Student: The target is the SNARE-associated protein Snapin: MAATAGLSSPAGPVDRDVFAEGLLEFLRPAVGQLDSHVHAVRESQVELREHIDSLAAELCRINEDQKVALDLDPYVKKLLNARRRVVLVNNILQNAQERLRRLSHSVGKETARRKAFLDTSSNYPHSSPSK

The starting antibody Fv is: VH: EVQLVESGGGLIQPGGSLRLSCVVSGFTVSRSIMSWIRQAPGKGLEWVSVIYILGSTAYADSVKGRFTISRDSSQNTLYLQMNSLRAEDTAVYYCARGRSLNAAWGQGTLVTVSS VL: DIQMTQSPSPLSASVGDRVTITCQASQDNIDDLNWYQQKPGKAPKLLIHDASLRAAGVPSRFSGSGSGTDFTFTISSLQPEDIATYYCQQTIKLPWTFGGGTKVEIK

Structure prediction before any mutation:
């Protein structure tokens, strides 16, 4: 993982650009994969919330249908508190996705800047490369 | 890709019955909370009915006893059976999934109740 | 029933203006409030859920805030394509109720 080319970075712009391009190619899919995983967790949290709401609805229906003297209200309140926590988690995850998207944008900008630099460098007058 | 497609709307006389269908794709109808929402011409949105994942249902007071929400997982379809229709039931009826990140709406089907 | 009172209705603004719509609930409880955009002849589109969380693909100029009974929807810089009617909706208690709508027009 340590780059032994640190001292050779000033040796030539092509060597630095190849190293930087390799690093960006690694980071781009890694950021994309992480964003995908965070999105999947958010979808799972929304599904959990829908199950919580559906269970609360069933408890209310059972309480009304059977005219049960049992007070189910404390259990419904516990479900509503759990639901509130799921909403909070989703907010945290959305903030994480926004940070990942800003990072992905920065990686894309740096990739474009590096490609423009390489194109400018290849416009430098030089003989055709030997085949 | 999530899609909801309503059908079954039309013109009907007061006292009549209609059944609306909403064929969904990209998800299983029984794994989401599903709703019907309506909008009278030139008016706002009104919730009509919901079916929860475990099968509990609820209805707006204005339709309770006349409308029945149901679903069929084998056809991946949500239904709204509307009986004893009244002029005030005239609206575009929307099928909707969820109510948060997973929310999705159909394009609606028009029900007109008039003599 | 929870009544949702939405204001202003209607609203006129210029392109580039900051537009603010408020929604007030008759009962305090959970921050389960949605904002929808509806263009003429189209289905409503969810913009904001859980008071402040943008739905997928919604531009960052749209935002929501608030809790309890007082909720605010903001368009930071009004664009011509934002001409629509906007609705708030609570999904805390049945019946799930909508605000009366705010029609946003360009001056």
């Amino acid at each position: 993982m340590a780059a032994t080319a640190g001292l050779s970075s000033p040796a030539g712009p092509v060597d630095r650009d190849v190293f930087a391009e390799g690093l960006l190619e690694f980071l781009r899919p890694a950021v994309g994969q992480l964003d995908s995983h965070v999105h999947a967790v958010r979808e799972s949290q929304v599904e959990l919330r829908e199950h919580i709401d559906s269970l609360a609805a069933e408890l209310c229906r059972i309480n009304e249908d059977q005219k049960v003297a049992l007070d189910l209200d404390p259990y419904v309140k516990k479900l509503l508190n759990a639901r509130r926590r799921v909403v909070l988690v989703n907010n945290i995850l959305q903030n994480a996705q926004e940070r990942l998207r800003r990072l992905s944008h920065s990686v894309g900008k740096e990739t474009a800047r590096r490609k423009a630099f390489l194109d400018t460098s290849s416009n430098y007058p030089h003989s055709s490369p030997s085949k | 890709e999530v899609q909801l497609v309503e059908s079954g709307g039309g013109l009907i006389q007061p006292g009549g019955s209609l059944r609306l269908s909403c064929v969904v794709s990209g998800f299983t109808v029984s794994r989401s909370i599903m709703s019907w929402i309506r909008q009278a011409p030139g008016k706002g949105l009104e919730w009509v009915s919901v079916i929860y994942i475990l099968g509990s249902t609820a209805y707006a007071d204005s339709v309770k006893g006349r409308f029945t929400i149901s679903r069929d997982s084998s056809q991946n379809t949500l239904y709204l059976q509307m009986n004893s229709l009244r002029a005030e039931d005239t609206a575009v009826y929307y099928c909707a999934r969820g109510r948060s990140l997973n929310a999705a709406w159909g394009q609606g089907t028009l029900v007109t109740v008039s003599s | 029933d929870i009544q949702m009172t939405q204001s202003p209705s209607p609203l006129s603004a210029s392109v580039g203006d900051r537009v603010t719509i408020t929604c007030q609930a008759s009962q305090d409880n959970i921050d389960d409030l949605n904002w929808y955009q509806q263009k003429p002849g189209k289905a409503p589109k969810l913009l904001i859920h859980d008071a402040s969380l943008r739905a997928a693909g919604v531009p960052s100029r749209f935002s929501g805030s608030g809790s309890g009974t007082d909720f605010t929807f903001t368009i930071s810089s009004l664009q011509p394509e934002d001409i629509a009617t906007y609705y708030c909706q609570q999904t805390i208690k049945l019946p799930w109720t909508f605000g009366g709508g705010t029609k946003v027009e360009i001056k």

Where do they meet?

Tutor: On a helical surface. The heavy chain covers R42 to E58, while the light chain reaches R49 and R83 to E98. Antibody residues carry H: or L: and are numbered sequentially along each chain; unprefixed residues are Snapin's. All structures and binding outcomes here are computed predictions, not measurements.

Student: H:I53 touches E50, H51 and S54; H:L54 touches S54, L55 and E58; H:S56 hydrogen-bonds to E58; H:R99 pairs with D53. Does H:I53V/H:L54D/H:S56A/H:R99S make a stronger partner?

Tutor: No, a far weaker one is predicted, with no reliable pose. Aspartate may repel E58, and serine cannot keep the salt bridge, but no single change can be blamed.

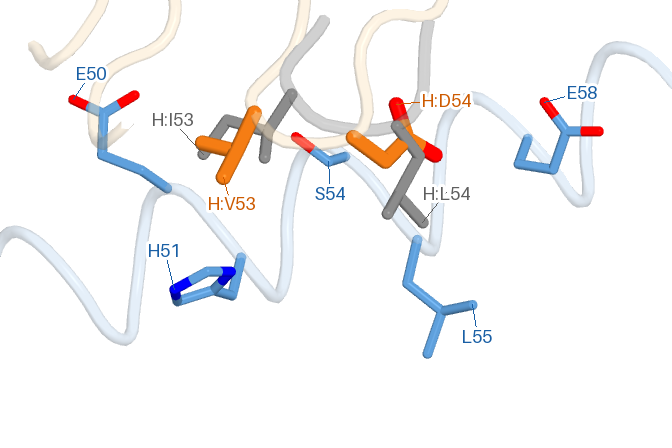
H:I53V and H:L54D near E50, H51, S54, L55 and E58, with old side chains gray, new ones orange and target residues blue. Only one of the repeated predictions is pictured each time, with dashes for its possible hydrogen bonds; the text counts only contacts that most of the models share.

Student: H:L54 and H:S56 meet E58, H:G55 grazes it, and L:I30 has no steady partner. Before I order H:L54H/H:G55N/H:S56Y/L:I30Q, does it hurt?

Tutor: No, it is predicted to be essentially neutral. Histidine only brushes the helix and L:D32 loses R49, but tyrosine lies against A57, E58 and R61, perhaps compensating.

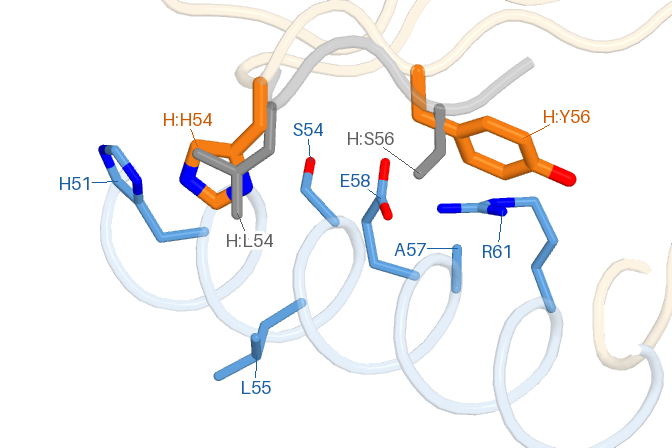
H:S56Y and H:L54H with H51, S54, L55, A57, E58 and R61.

Student: L:T91 makes no lasting target contact. Is L:T91R harmful or helpful?

Tutor: Neither, by prediction. Arginine finds no partner either. Elsewhere, L:D31 pairs with R84, and E50 trades a hydrogen bond with H:N102 for a backbone one with H:R99.

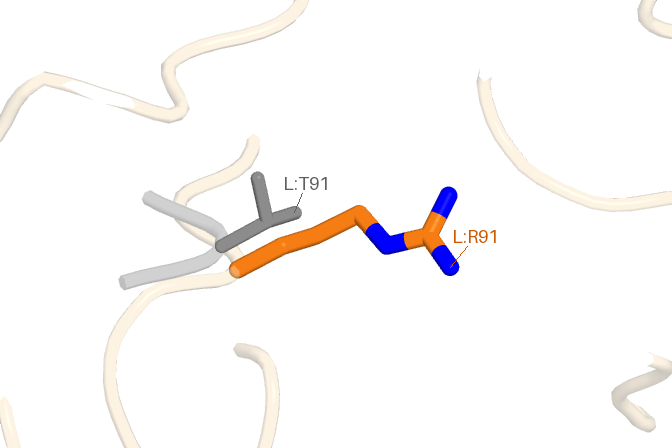
L:T91R, with no target residue close enough to draw.

Student: H:L54 rests on the helix, H:R99 pairs with D53, H:N102 hydrogen-bonds to E50, and L:D50 pairs with R49. Would H:L54S/H:R99E/H:N102K/L:D50Y lose grip?

Tutor: Yes, its predicted grip loosens, and its placement becomes uncertain. Glutamate facing D53 and the loss of an acid beside R49 are plausible causes, though neither is isolated.

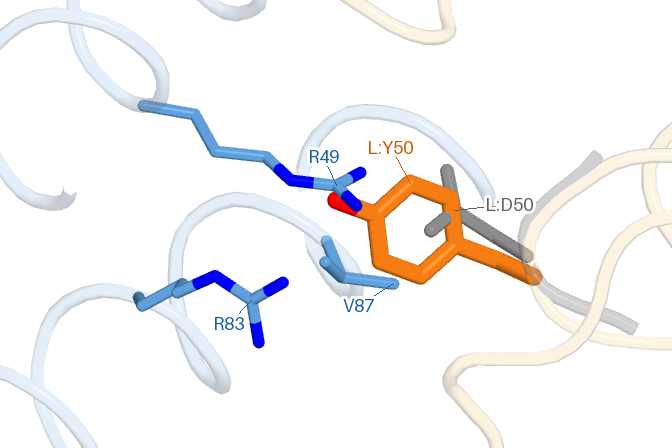
L:D50Y, laid onto the incumbent's pose, with R49, R83 and V87.

Student: H:R99 forms a salt bridge with D53 but sits near the positive R83. Does H:R99H alone give a stronger partner than the incumbent?

Tutor: No, an equivalent one in the model. Histidine hydrogen-bonds to D53. Losing the salt bridge may be offset by less repulsion from R83.

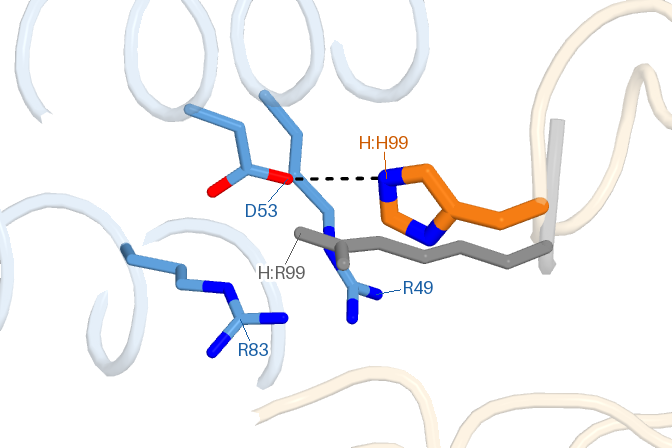
H:R99H with R49, D53 and R83.

Student: H:G55 just skims E58. Does H:G55K hurt binding?

Tutor: No, the computed effect is negligible. Lysine never settles on E58, so a nearby opposite charge does not guarantee a salt bridge.

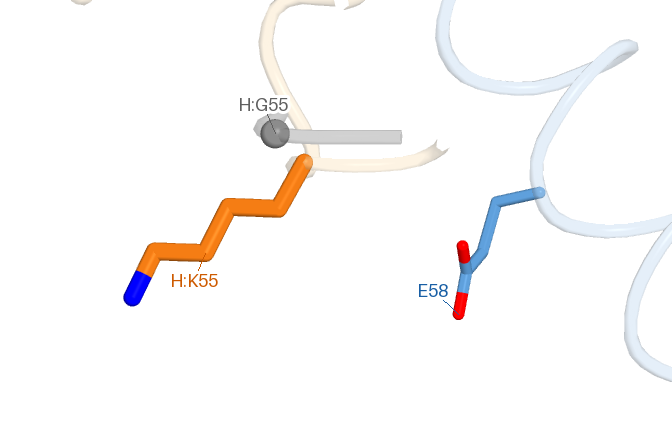
H:G55K beside E58.

Student: H:I53 sits against E50, H51 and S54, H:S56 bonds to E58, H:N102 to E50, and L:L53 touches N91 and Q94. Is H:I53T/H:S56Y/H:N102R/L:L53S harmful or helpful?

Tutor: Very harmful, the prediction says, and no dependable pose emerges. H:S56Y was tolerated earlier, so suspicion falls on the lost hydrophobic bulk or the larger arginine.

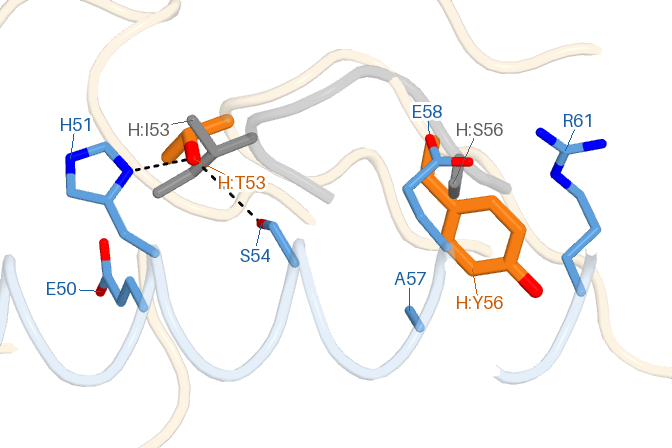
H:I53T and H:S56Y with E50, H51, S54, A57, E58 and R61.

Student: H:S32 has only glancing contact with E50. Would H:S32A lose grip?

Tutor: No, its modelled grip stays the same. Alanine grazes E50 too, suggesting the hydroxyl contributes little.

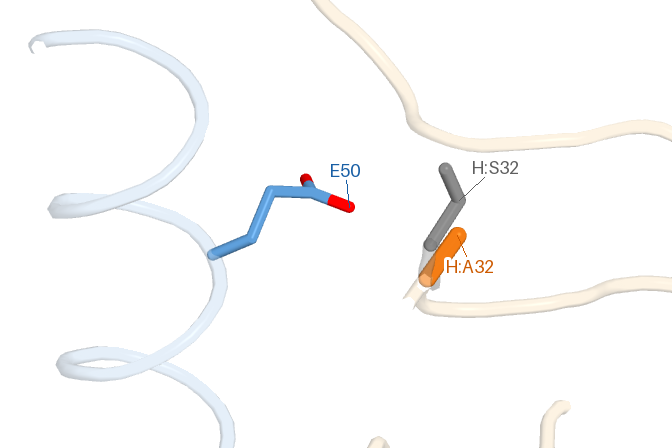
H:S32A beside E50.

Student: H:Y52 lies across D53, S54 and A57. Does H:Y52P make a stronger partner?

Tutor: No, a much weaker one is predicted, without a trustworthy pose. Proline removes the broad aromatic surface and may also distort CDR-H2.

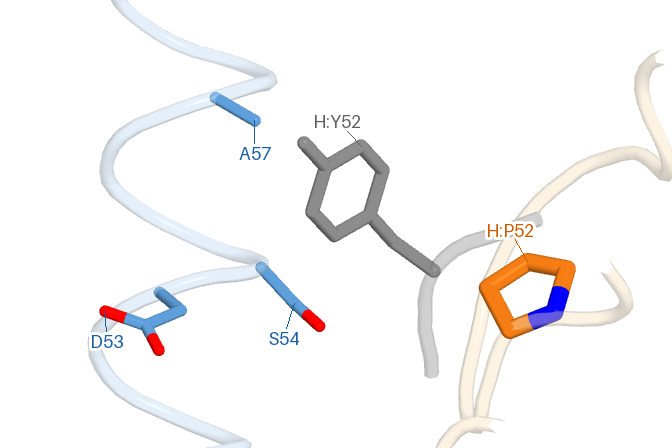
H:Y52P with D53, S54 and A57.

Student: L:L94 has no persistent contact with Snapin. Before I order L:L94F, does it hurt?

Tutor: No, it actually helps predicted binding, and this mutant becomes the incumbent. Phenylalanine makes no steady contact either. L:D50 gains a salt bridge with R83, while H:N102 loses its bond to E50. The effect may be indirect; the contacts don't settle it.

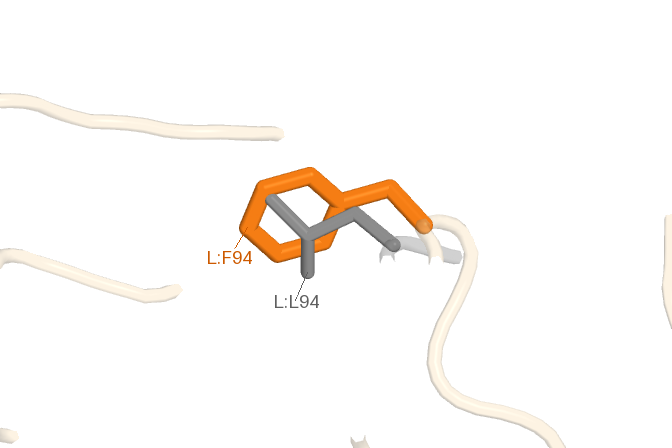
L:L94F, with no target residue within drawing range.

Student: H:A58 also lacks a regular target partner. Is H:A58S harmful or helpful?

Tutor: Neither, apparently, in the model. Serine stays out of contact too, and although H:L101 picks up H39, the incumbent stands.

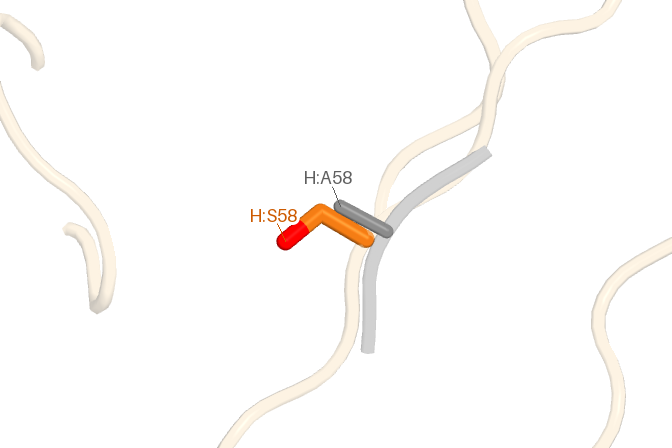
H:A58S, with no target residue near enough to show.

Student: H:L54 nestles against S54, L55 and E58. Would H:L54V lose grip?

Tutor: Yes, its predicted grip loosens. Valine merely brushes S54, and both H:I33 and H:I53 lose contacts with E50. Valine is shorter and branches near the backbone, which may unsettle the neighbouring packing. The tolerated histidine is longer, though it came with other changes.

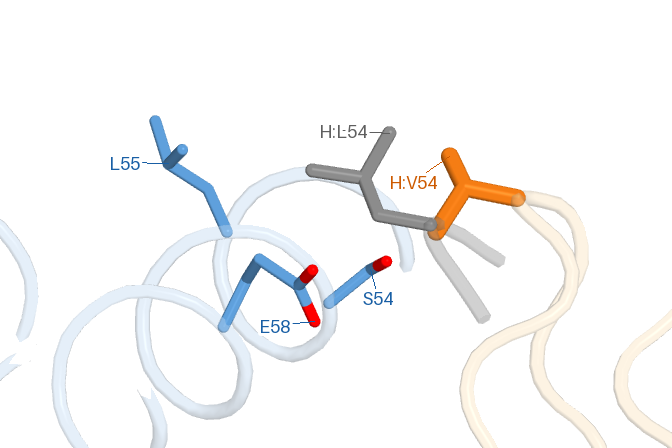
H:L54V with S54, L55 and E58.

Student: H:L101 now touches R42, E43 and V46. Does H:L101I give a stronger partner?

Tutor: No, the prediction is about equal. Isoleucine keeps R42 and V46 but drops E43, while H:S100 settles against V46. Similar hydrophobic bulk seems to serve similarly.

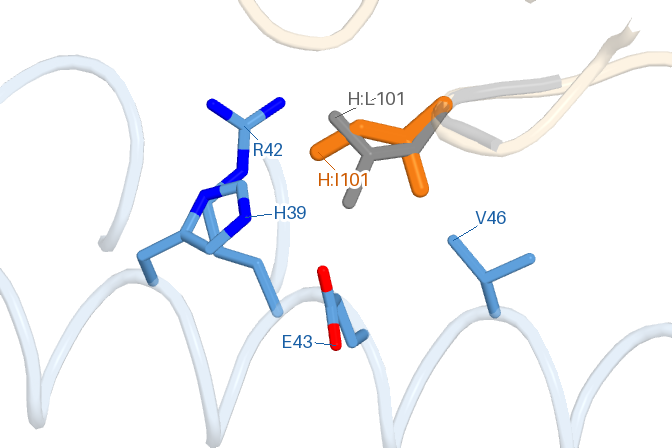
H:L101I with H39, R42, E43 and V46.

Student: H:A58 is out of contact, H:S100 skims V46, R49 and E50, H:L101 covers R42, E43 and V46, and L:S52 hydrogen-bonds to N91. Does H:A58S/H:S100A/H:L101Y/L:S52F hurt?

Tutor: No, predicted binding improves, and all four changes enter the incumbent. Tyrosine keeps leucine's contacts and hydrogen-bonds to H39 and Q97. Alanine rests against R49. Phenylalanine trades the N91 hydrogen bond for packing against V87 and N91. H:A58S was neutral alone, so the other three probably matter more, but their shares are unknown.

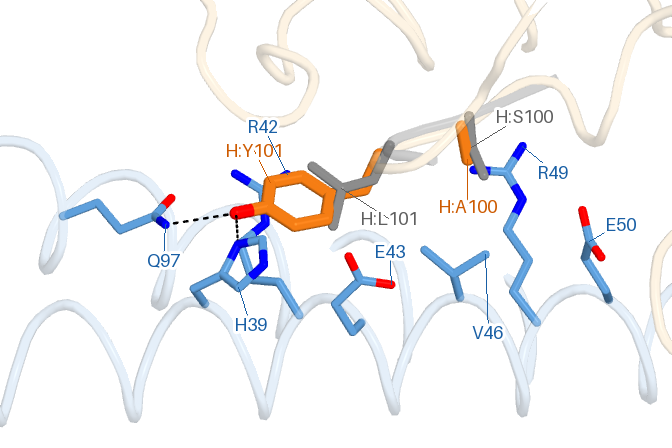
H:L101Y and H:S100A with H39, R42, E43, V46, R49, E50 and Q97.

Student: H:Y52 still spans D53, S54 and A57. Is H:Y52L harmful or helpful?

Tutor: Harmful, according to the model. Leucine keeps only S54, and H:I53 loses its packing there. Together with proline, this suggests that the position needs the ring's breadth, beyond mere hydrophobicity.

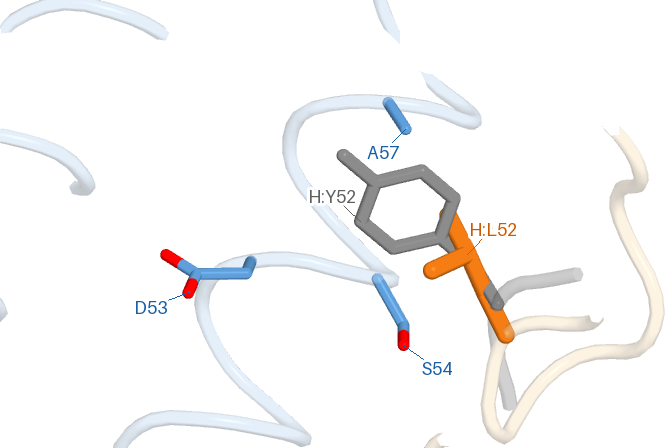
H:Y52L with D53, S54 and A57.

Student: H:I33 meets E50 through backbone and side chain, and H:Y101 bonds to H39 and Q97. L:H49, in the framework, grazes R42 and R49, and L:A56 grazes H39. Would H:I33F/H:Y101M/L:H49Y/L:A56P lose grip?

Tutor: Yes, its computed grip loosens greatly. Methionine retains R42, E43 and V46 but not tyrosine's hydrogen bonds. Phenylalanine reaches D53 but lacks the backbone bond to E50. L:Y49 bonds to R42, while proline makes no steady contact. The lost bonds may outweigh the gains, though the changes can't be separated.

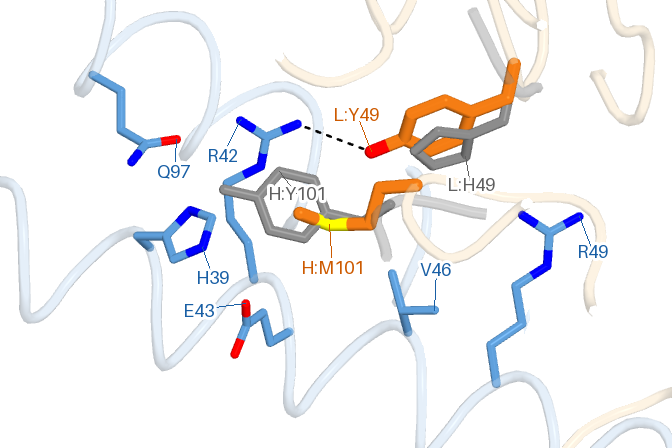
H:Y101M and L:H49Y with H39, R42, E43, V46, R49 and Q97.

Student: Which design is best overall?

Tutor: The one carrying L:L94F and H:A58S/H:S100A/H:L101Y/L:S52F. It is predicted to bind far better than the start, with moderate confidence in its interface.

Its sequence is: VH: EVQLVESGGGLIQPGGSLRLSCVVSGFTVSRSIMSWIRQAPGKGLEWVSVIYILGSTSYADSVKGRFTISRDSSQNTLYLQMNSLRAEDTAVYYCARGRAYNAAWGQGTLVTVSS VL: DIQMTQSPSPLSASVGDRVTITCQASQDNIDDLNWYQQKPGKAPKLLIHDAFLRAAGVPSRFSGSGSGTDFTFTISSLQPEDIATYYCQQTIKFPWTFGGGTKVEIK

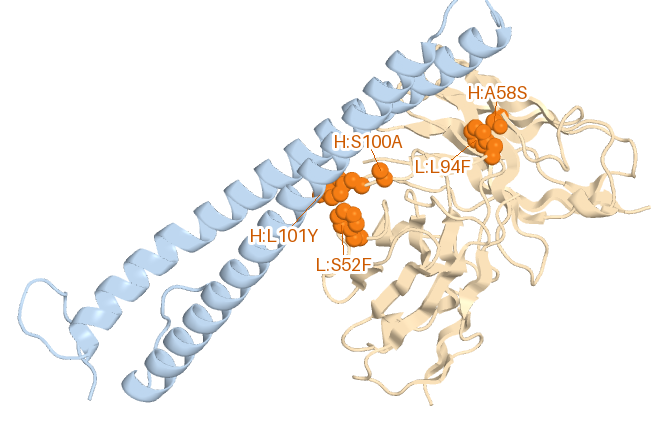
The final complex, with Snapin pale blue, the antibody pale orange and side chains that differ from the start as orange spheres.

Student: So what does Snapin want from a binder?

Tutor: The predictions favor broad side chains along the helix from E50 to E58. Single changes support tyrosine at H:52 and leucine at H:54, with H:I33 and H:I53 holding E50 alongside them.

They also favor complementary polar groups: acids at L:32 and L:50 facing R49 and R83, and arginine or histidine at H:99 facing D53. Tyrosine at H:101, alanine at H:100 and phenylalanine at L:52 are favored as a group, extending contact toward H39, Q97, R49 and V87. Phenylalanine at L:94 helps without a direct contact.

They disfavor proline or leucine at H:52 and valine at H:54. With less certainty, since these came in combinations, they also disfavor shrinking H:I53 and placing acids opposite D53 or E58.